# Nanobody substitutions against a bacterial methyltransferase

The target was a bacterial methylated-DNA--[protein]-cysteine S-methyltransferase.

Target sequence: MQKPYSERPITSFQKRVAEAVKKIPRGETRTYQDVAEMIGQPFACRAVGNALNKNRNPNVPCHRVIRSDGSLGGYGMGGAEQKRRRLKEEGVDI

Starting nanobody, numbered sequentially along the chain: EVQLVESGGGVVQPGGSLRLSCVASRISIRNGIFAWYRQTPGNQRDWLATIMDSGSAGYADSVKGRFTVSRDNAKNTVYLQMNSLRPEDTALYYCRDIINNYWGQGTLVTVSS

Backbone model:
């Protein structure tokens, strides 16, 4: 029996990204490059972004990951405006 | 207040080895993710290696096979074993707690004949 797309197994890479991002404290941000370095794959910054945009687990705080220039980047659970709102709720000046 | 203190730097001949230590205080390293970086004057810090809380590690191509990152949770210490050192490895070496964004002061490594 095939599972719905939302229940498909996530890749080992996606798991590592999610576990690293879960460790980012509330009210703080890290860059996509920081996350790539957390998982020991510094050239994977774009792949980190793709993995976070695909995330639908609300326990993974993808909104805390931003670009190195301070701009928001994407957010798979409502886009940049929802990302900005969640960051403001956490006290991030963005 | 959390501190990361690097030590073990020094002067070594090409082909030599050094072991750097990064001792954490006021936090446990057990659930942390730590990385080593190096910096030469006028340049940004370059990532070298990461050690995850699981014990898994990743390395920059420039040091892969020569450097080994490790952790000893009981001593609250992260290590960087540096072998087959070259003059281009001369730099200030930093330890970072990536999760909490703390940096050490750095320890200087000079590779010179």
């Amino acid at each position: 029996m095939q599972k719905p797309y939302s229940e498909r197994p996530i890749t080992s890479f996606q798991k590592r990204v999610a576990e690293a991002v879960k460790k980012i404290p509330r009210g703080e941000t890290r860059t996509y490059q920081d996350v790539a370095e957390m998982i020991g794959q510094p050239f994977a910054c774009r792949a980190v972004g793709n993995a976070l945009n695909k995330n639908r687990n609300p326990n993974v705080p993808c909104h805390r990951v931003i670009r190195s220039d301070g701009s928001l980047g994407g957010y798979g659970m409502g886009g940049a405006e929802q990302k900005r709102r969640r960051l403001k709720e956490e006290g991030v000046d963005i | 207040e959390v501190q990361l203190v690097e030590s073990g730097g020094g002067v070594v001949q090409p082909g030599g080895s050094l072991r750097l230590s990064c001792v954490a205080s006021r936090i446990s390293i057990r659930n942390g993710i730590f990385a080593w970086y190096r910096q030469t004057p006028g340049n940004q810090r370059d990532w070298l290696a990461t050690i995850m809380d699981s014990g898994s590690a990743g390395y920059a191509d420039s040091v892969k096979g020569r450097f080994t990152v490790s952790r000893d949770n009981a001593k609250n210490t992260v290590y960087l074993q540096m072998n087959s050192l070259r003059p281009e490895d001369t730099a200030l070496y930093y330890c970072r707690d990536i999760i909490n964004n703390y940096w050490g002061q750095g320890t200087l490594v000079t590779v010179s004949s």

All structures and binding effects were predicted computationally, not measured.

## p.Thr50Tyr and p.Ile99Gln

With p.Thr50Tyr in CDR2 and p.Ile99Gln in CDR3, the binder appeared in prediction to underperform the running best, the starting nanobody. Neither molecule docked convincingly, so contacts offered no explanation, and the two substitutions could not be judged separately.

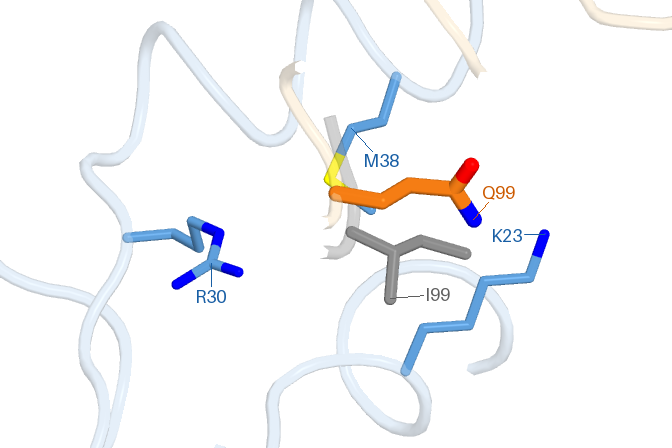
The p.Ile99Gln site with target Lys23, Arg30 and Met38, showing the old side chain in gray, the new in orange and target residues in blue. Throughout, dashed lines are the polar contacts of just the one model drawn; the text counts only contacts that most of the models share.

## p.Ile99Thr

With p.Ile99Thr alone, the binder far outperformed the running best in the model. A defined pose emerged, in which Thr99 rested against target Lys23 and made a backbone hydrogen bond to target Arg30. Neither contact obviously required threonine, leaving the size of the gain unexplained. The substitution was carried forward.

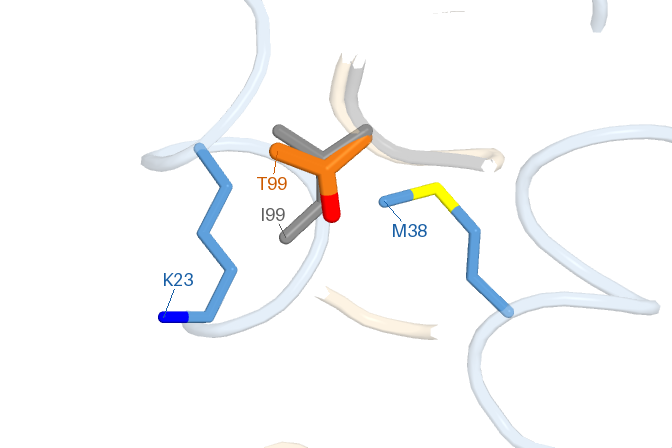
The p.Ile99Thr substitution beside target Lys23 and Met38.

## p.Ile33Tyr

Swapping in p.Ile33Tyr in CDR1 left an equally good predicted binder. Ile33 had touched target Lys23 and Met38, and the longer tyrosine also reached Ala20 on the target. The added contact brought no evident benefit, and isoleucine stayed.

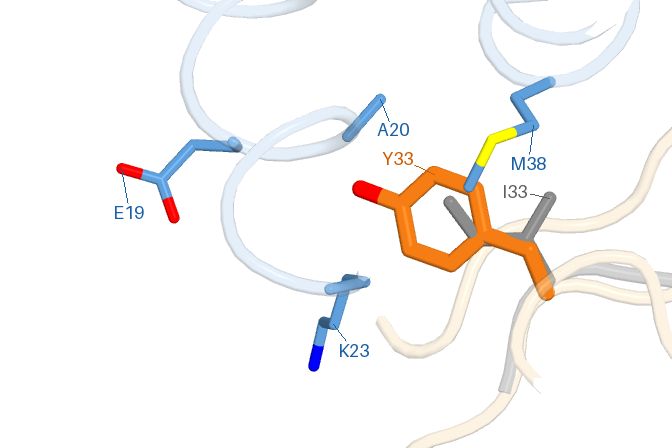
The p.Ile33Tyr substitution with target Glu19, Ala20, Lys23 and Met38.

## p.Thr50Ile and p.Met52Trp

With p.Thr50Ile and p.Met52Trp in CDR2, the binder was predicted to outbind the running best. Ile50 kept threonine's contact with target Met38 but gave up its hydrogen bond to the target's Glu37 backbone. Whereas Met52 had only grazed target Met38, Trp52 spread over the target's helical residues Glu19, Ala20, Lys23 and Met38, and hydrogen-bonded to the backbone of the last.

Broader nonpolar coverage may have outweighed the losses, which included one contact each from binder Asn31, Ile33 and Ile98. Both substitutions were kept, with the credit undivided.

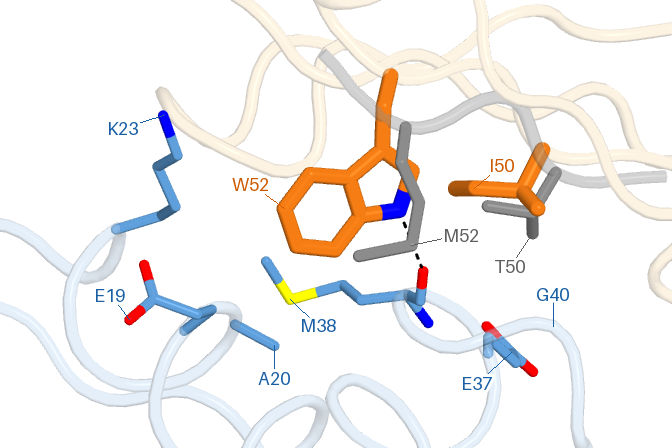
The p.Thr50Ile and p.Met52Trp substitutions with target Glu19, Ala20, Lys23, Glu37, Met38 and Gly40.

## p.Asn101Gln

With p.Asn101Gln in CDR3, the modelled binder fell far below the running best. Asn101 had lain against target Arg30, whereas the glutamine variant had no reliable pose. Glutamine offers the same amide one methylene farther out, so the site may have had little tolerance for extra length.

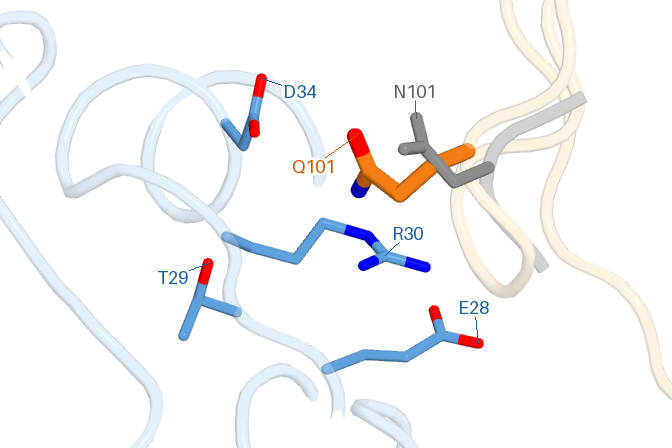
The p.Asn101Gln variant laid onto the earlier pose, with target Glu28, Thr29, Arg30 and Asp34.

## p.Trp52Gln and p.Asp53Gln

Swapping in p.Trp52Gln and p.Asp53Gln left a much weaker predicted binder, without a dependable pose. The pair removed both the broad indole surface and the salt bridge from binder Asp53 to target Lys23. Either loss could have been responsible.

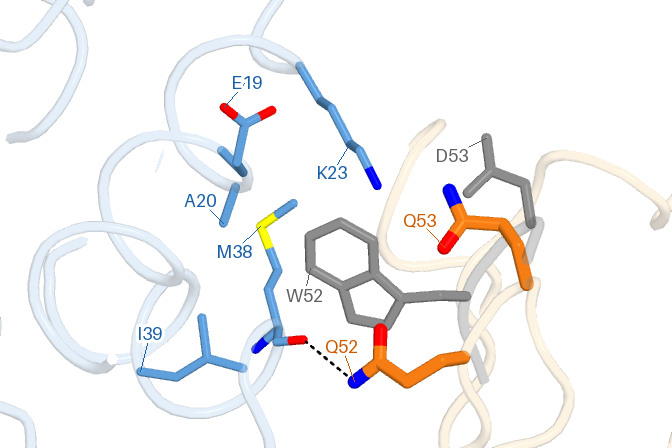
The p.Trp52Gln and p.Asp53Gln substitutions with target Glu19, Ala20, Lys23, Met38 and Ile39.

## p.Asn100Tyr

With p.Asn100Tyr in CDR3, the binder appeared to match the running best in prediction. Asn100 had brushed the target's loop residues Glu28 and Arg30. Tyr100 instead leaned on target Pro25, while binder Ile98 gained contact with target Asp34. Aromatic rings often pair well with proline, but this position seemed peripheral, and asparagine was retained.

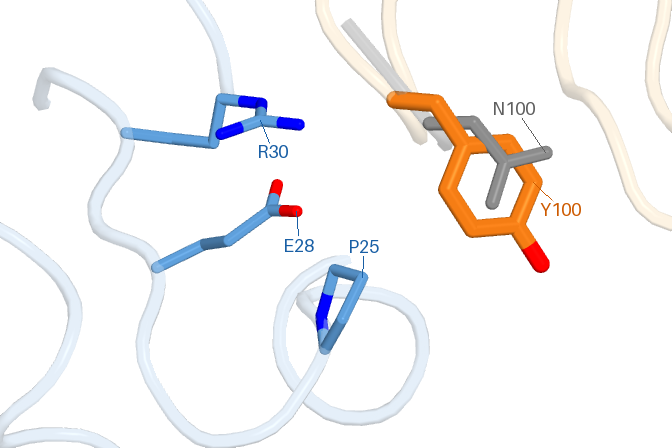
The p.Asn100Tyr substitution with target Pro25, Glu28 and Arg30.

## p.Trp52Ser

With p.Trp52Ser in place, the binder underperformed the running best by a wide computed margin. It adopted a different pose, with Ser52 against target Met77. Because binder Asp53 was unchanged this time, the result suggested that the bulky side chain at 52 itself helped anchor the original pose.

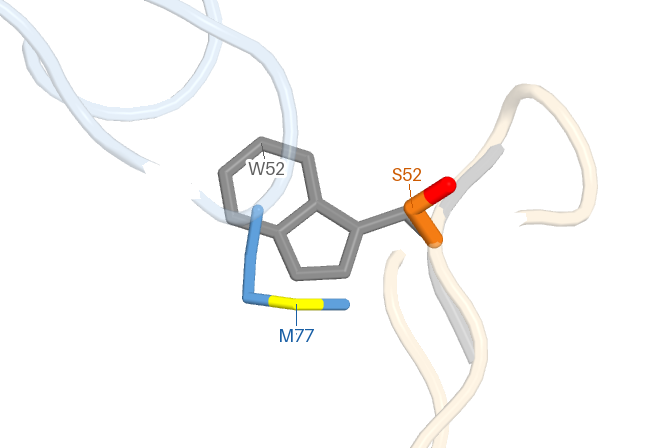
The p.Trp52Ser site with target Met77, the old binder laid onto the new pose.

## p.Ile33Tyr with Ile50 and Trp52 present

Swapping in p.Ile33Tyr on this background gave a stronger predicted binder, and it was carried forward. Ile33 had by now been touching only target Lys23, and tyrosine added target Ala20 and Met38. Binder Trp52 stopped packing against target Glu19, Ala20 and Met38 and met Ile39 instead, keeping its hydrogen bond. Binder Asn31 regained a backbone hydrogen bond to target Lys23, and binder Arg96 formed a salt bridge with target Glu37.

The two aromatic residues apparently shared the helical surface between them, which could explain why a previously neutral substitution now helped.

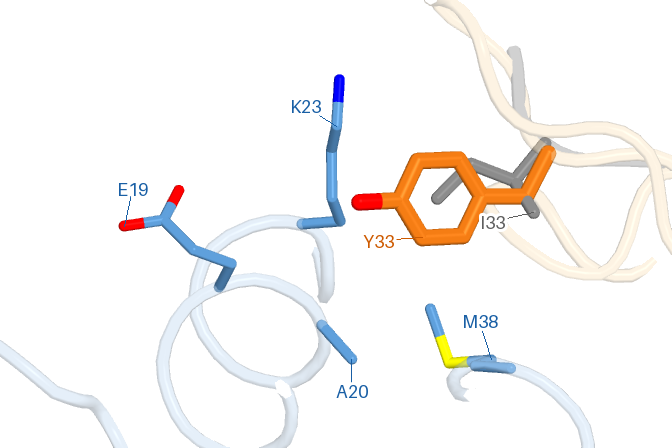
The p.Ile33Tyr substitution on the newer background, with target Glu19, Ala20, Lys23 and Met38.

## p.Ala35Val

With p.Ala35Val in CDR1, the binder was expected to outbind the running best, and valine was kept. Neither residue made lasting contact with the target, so the interface did not explain the gain. Better packing within the nanobody was one possibility.

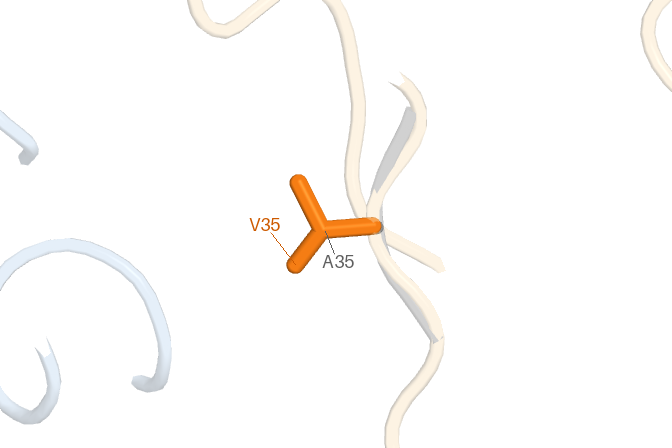
The p.Ala35Val substitution, with no target residue near enough to draw.

## p.Ile98Tyr

With p.Ile98Tyr in CDR3, predicted binding fell far short of the running best. Tyrosine preserved isoleucine's backbone hydrogen bond to target Arg30 and its packing against target Asp34 and Met38. It added packing and a hydrogen bond with target Glu37, whose backbone also bonded to binder Trp47. These richer contacts did not account for the decline, although the ring may have been awkward to accommodate.

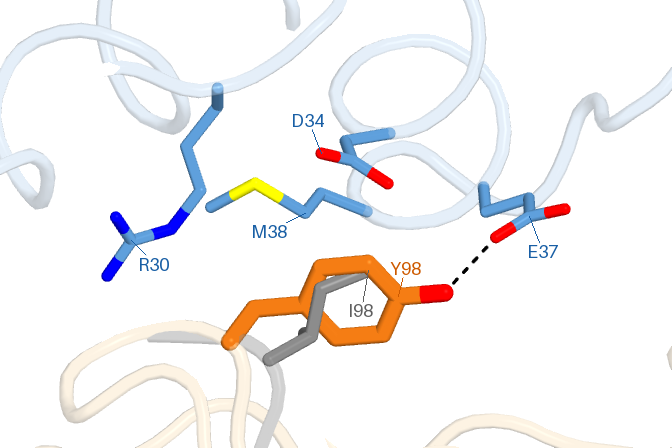
The p.Ile98Tyr substitution with target Arg30, Asp34, Glu37 and Met38.

## p.Tyr33Asn

Swapping in p.Tyr33Asn left a weaker binder in the model. The small amide lost target Ala20 and only skimmed target Lys23 and Met38. Binder Asn31 and Ile98 lost their backbone hydrogen bonds, and new contacts from binder Trp47 and Ile98 to target Glu37 apparently did not compensate. Asparagine was probably too short and polar to replace the ring.

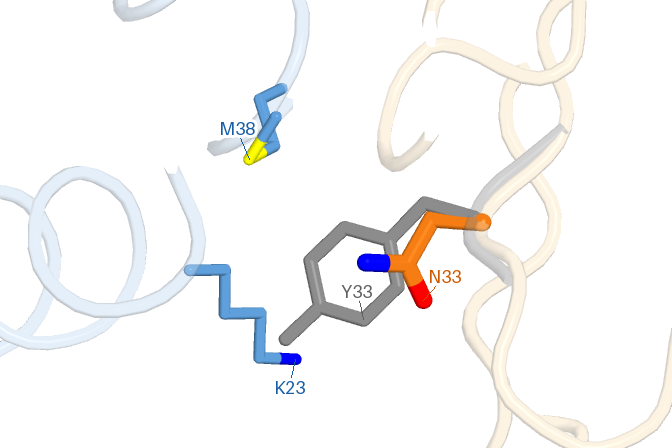
The p.Tyr33Asn site with target Lys23 and Met38, the old binder laid onto the new pose.

## p.Ile50Gly

With p.Ile50Gly in place, the binder appeared far weaker than the running best in prediction. Glycine had no side chain to maintain the contact with target Met38, and binder Asn31 lost its bond to target Lys23. A gap beside the methionine, or a more flexible backbone, plausibly caused the decline.

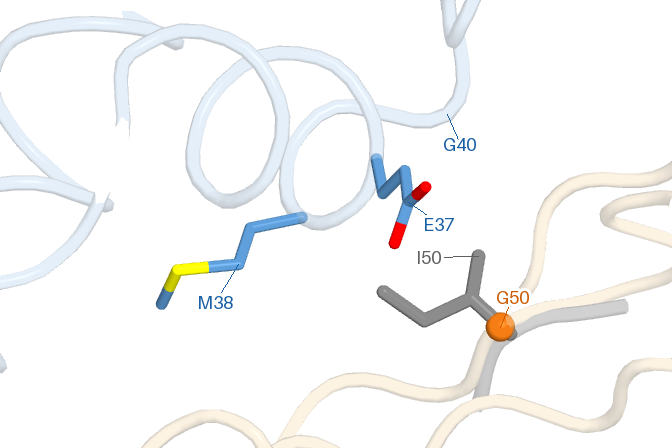
The p.Ile50Gly substitution with target Glu37, Met38 and Gly40.

## p.Ile50Ala and p.Ile98Leu

With p.Ile50Ala and p.Ile98Leu, the modelled binder greatly underperformed the running best and had no credible pose. Both isoleucines had contacted target Met38. Shortening one and moving the other's branch point may have spoiled that fit, but their separate effects were unknown.

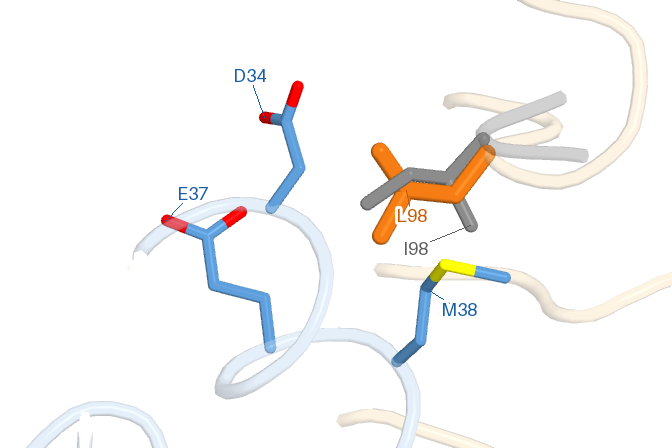
The p.Ile98Leu site with target Asp34, Glu37 and Met38.

## p.Thr99Ile

Swapping in p.Thr99Ile, a reversion, left predicted binding about as good as before. Isoleucine reproduced the packing against target Lys23 and the backbone hydrogen bond to target Arg30, although binder Asn31 lost its bond. The hydroxyl thus seemed dispensable in this more developed interface, despite threonine's earlier benefit. Thr99 remained in the running best.

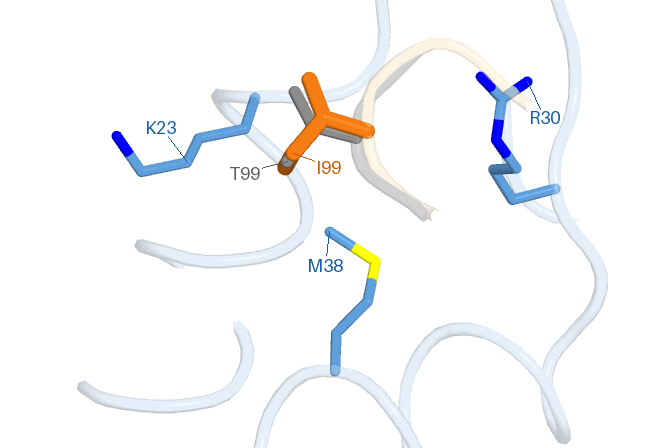
The p.Thr99Ile substitution with target Lys23, Arg30 and Met38.

## p.Arg96Asp

With p.Arg96Asp in CDR3, the binder was predicted to trail the running best by far, and no trustworthy pose remained. Arg96 had formed a salt bridge with target Asp34 despite lying near the positive target Arg30. Reversing the charge probably replaced that attraction with repulsion from the target's Asp34 and Glu37.

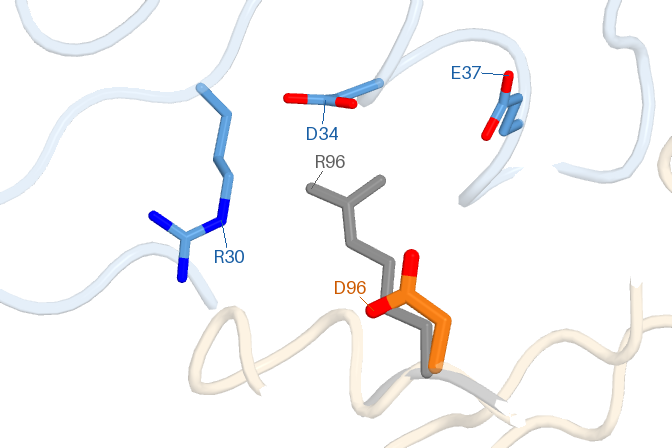
The p.Arg96Asp variant laid onto the earlier pose, with target Arg30, Asp34 and Glu37.

## p.Tyr33Arg

With p.Tyr33Arg in place, the binder substantially underperformed the running best in the model. Arginine still touched target Lys23 and hydrogen-bonded to the target's Met38 backbone, but tyrosine's packing against target Ala20 and Met38 disappeared. Binder Asn31 and Trp52 lost their hydrogen bonds, while binder Ile98 picked up target Glu37. Placing a positive charge beside the lysine likely compounded the lost packing.

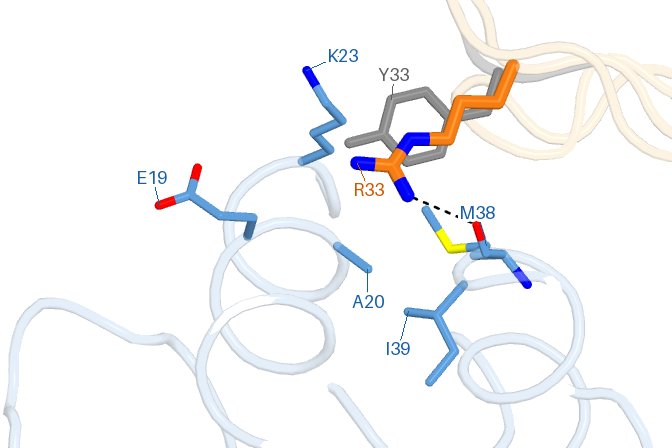
The p.Tyr33Arg substitution with target Glu19, Ala20, Lys23, Met38 and Ile39.

## p.Ile98Val

Swapping in p.Ile98Val left a weaker predicted binder. Valine retained the backbone hydrogen bond to target Arg30 and the contact with target Met38 but no longer reached target Asp34. Since the larger tyrosine had also fared worse, this site seemed to need a close match in size and shape.

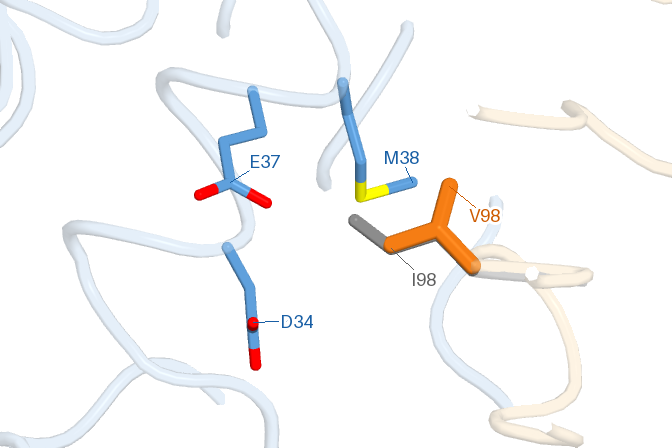
The p.Ile98Val substitution with target Asp34, Glu37 and Met38.

## What the predictions favored

The best design carried p.Ile33Tyr, p.Ala35Val, p.Thr50Ile, p.Met52Trp and p.Ile99Thr. It was predicted to bind far better than the start, with a confidently modelled interface.

Final sequence: EVQLVESGGGVVQPGGSLRLSCVASRISIRNGYFVWYRQTPGNQRDWLAIIWDSGSAGYADSVKGRFTVSRDNAKNTVYLQMNSLRPEDTALYYCRDITNNYWGQGTLVTVSS

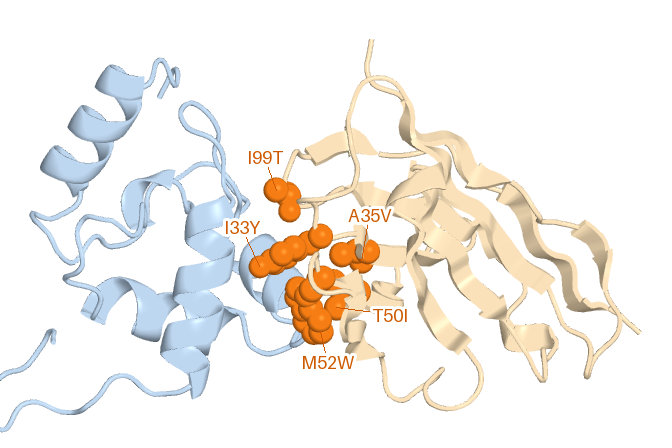
The final complex, with the target in pale blue, the binder in pale orange and side chains differing from the start as orange spheres.

The predictions favored nonpolar coverage of target Met38 and its surroundings: aromatic Tyr33 and Trp52 on the binder, with isoleucines at 50 and 98. Val35 helped without touching the target. Binder framework residues Tyr37 and Trp47, never varied, contacted target Glu37, with Trp47 extending to target Gly40 and Pro42.

Around this center, the favored binder set negative Asp53 against target Lys23 and positive Arg96 against target Asp34. Its compact Asn101 lay against target Arg30, while Asn31, Ile98 and Thr99 made backbone hydrogen bonds to the target. In the backgrounds tested later, binder position 99 accepted threonine or isoleucine, and position 100 asparagine or tyrosine.

The predictions argued against a small polar or positive residue at binder position 33, stripping bulk from 50 or 52, a negative charge at 96, resizing 98 and lengthening 101. They favored fit and complementary charge over simply adding contacts.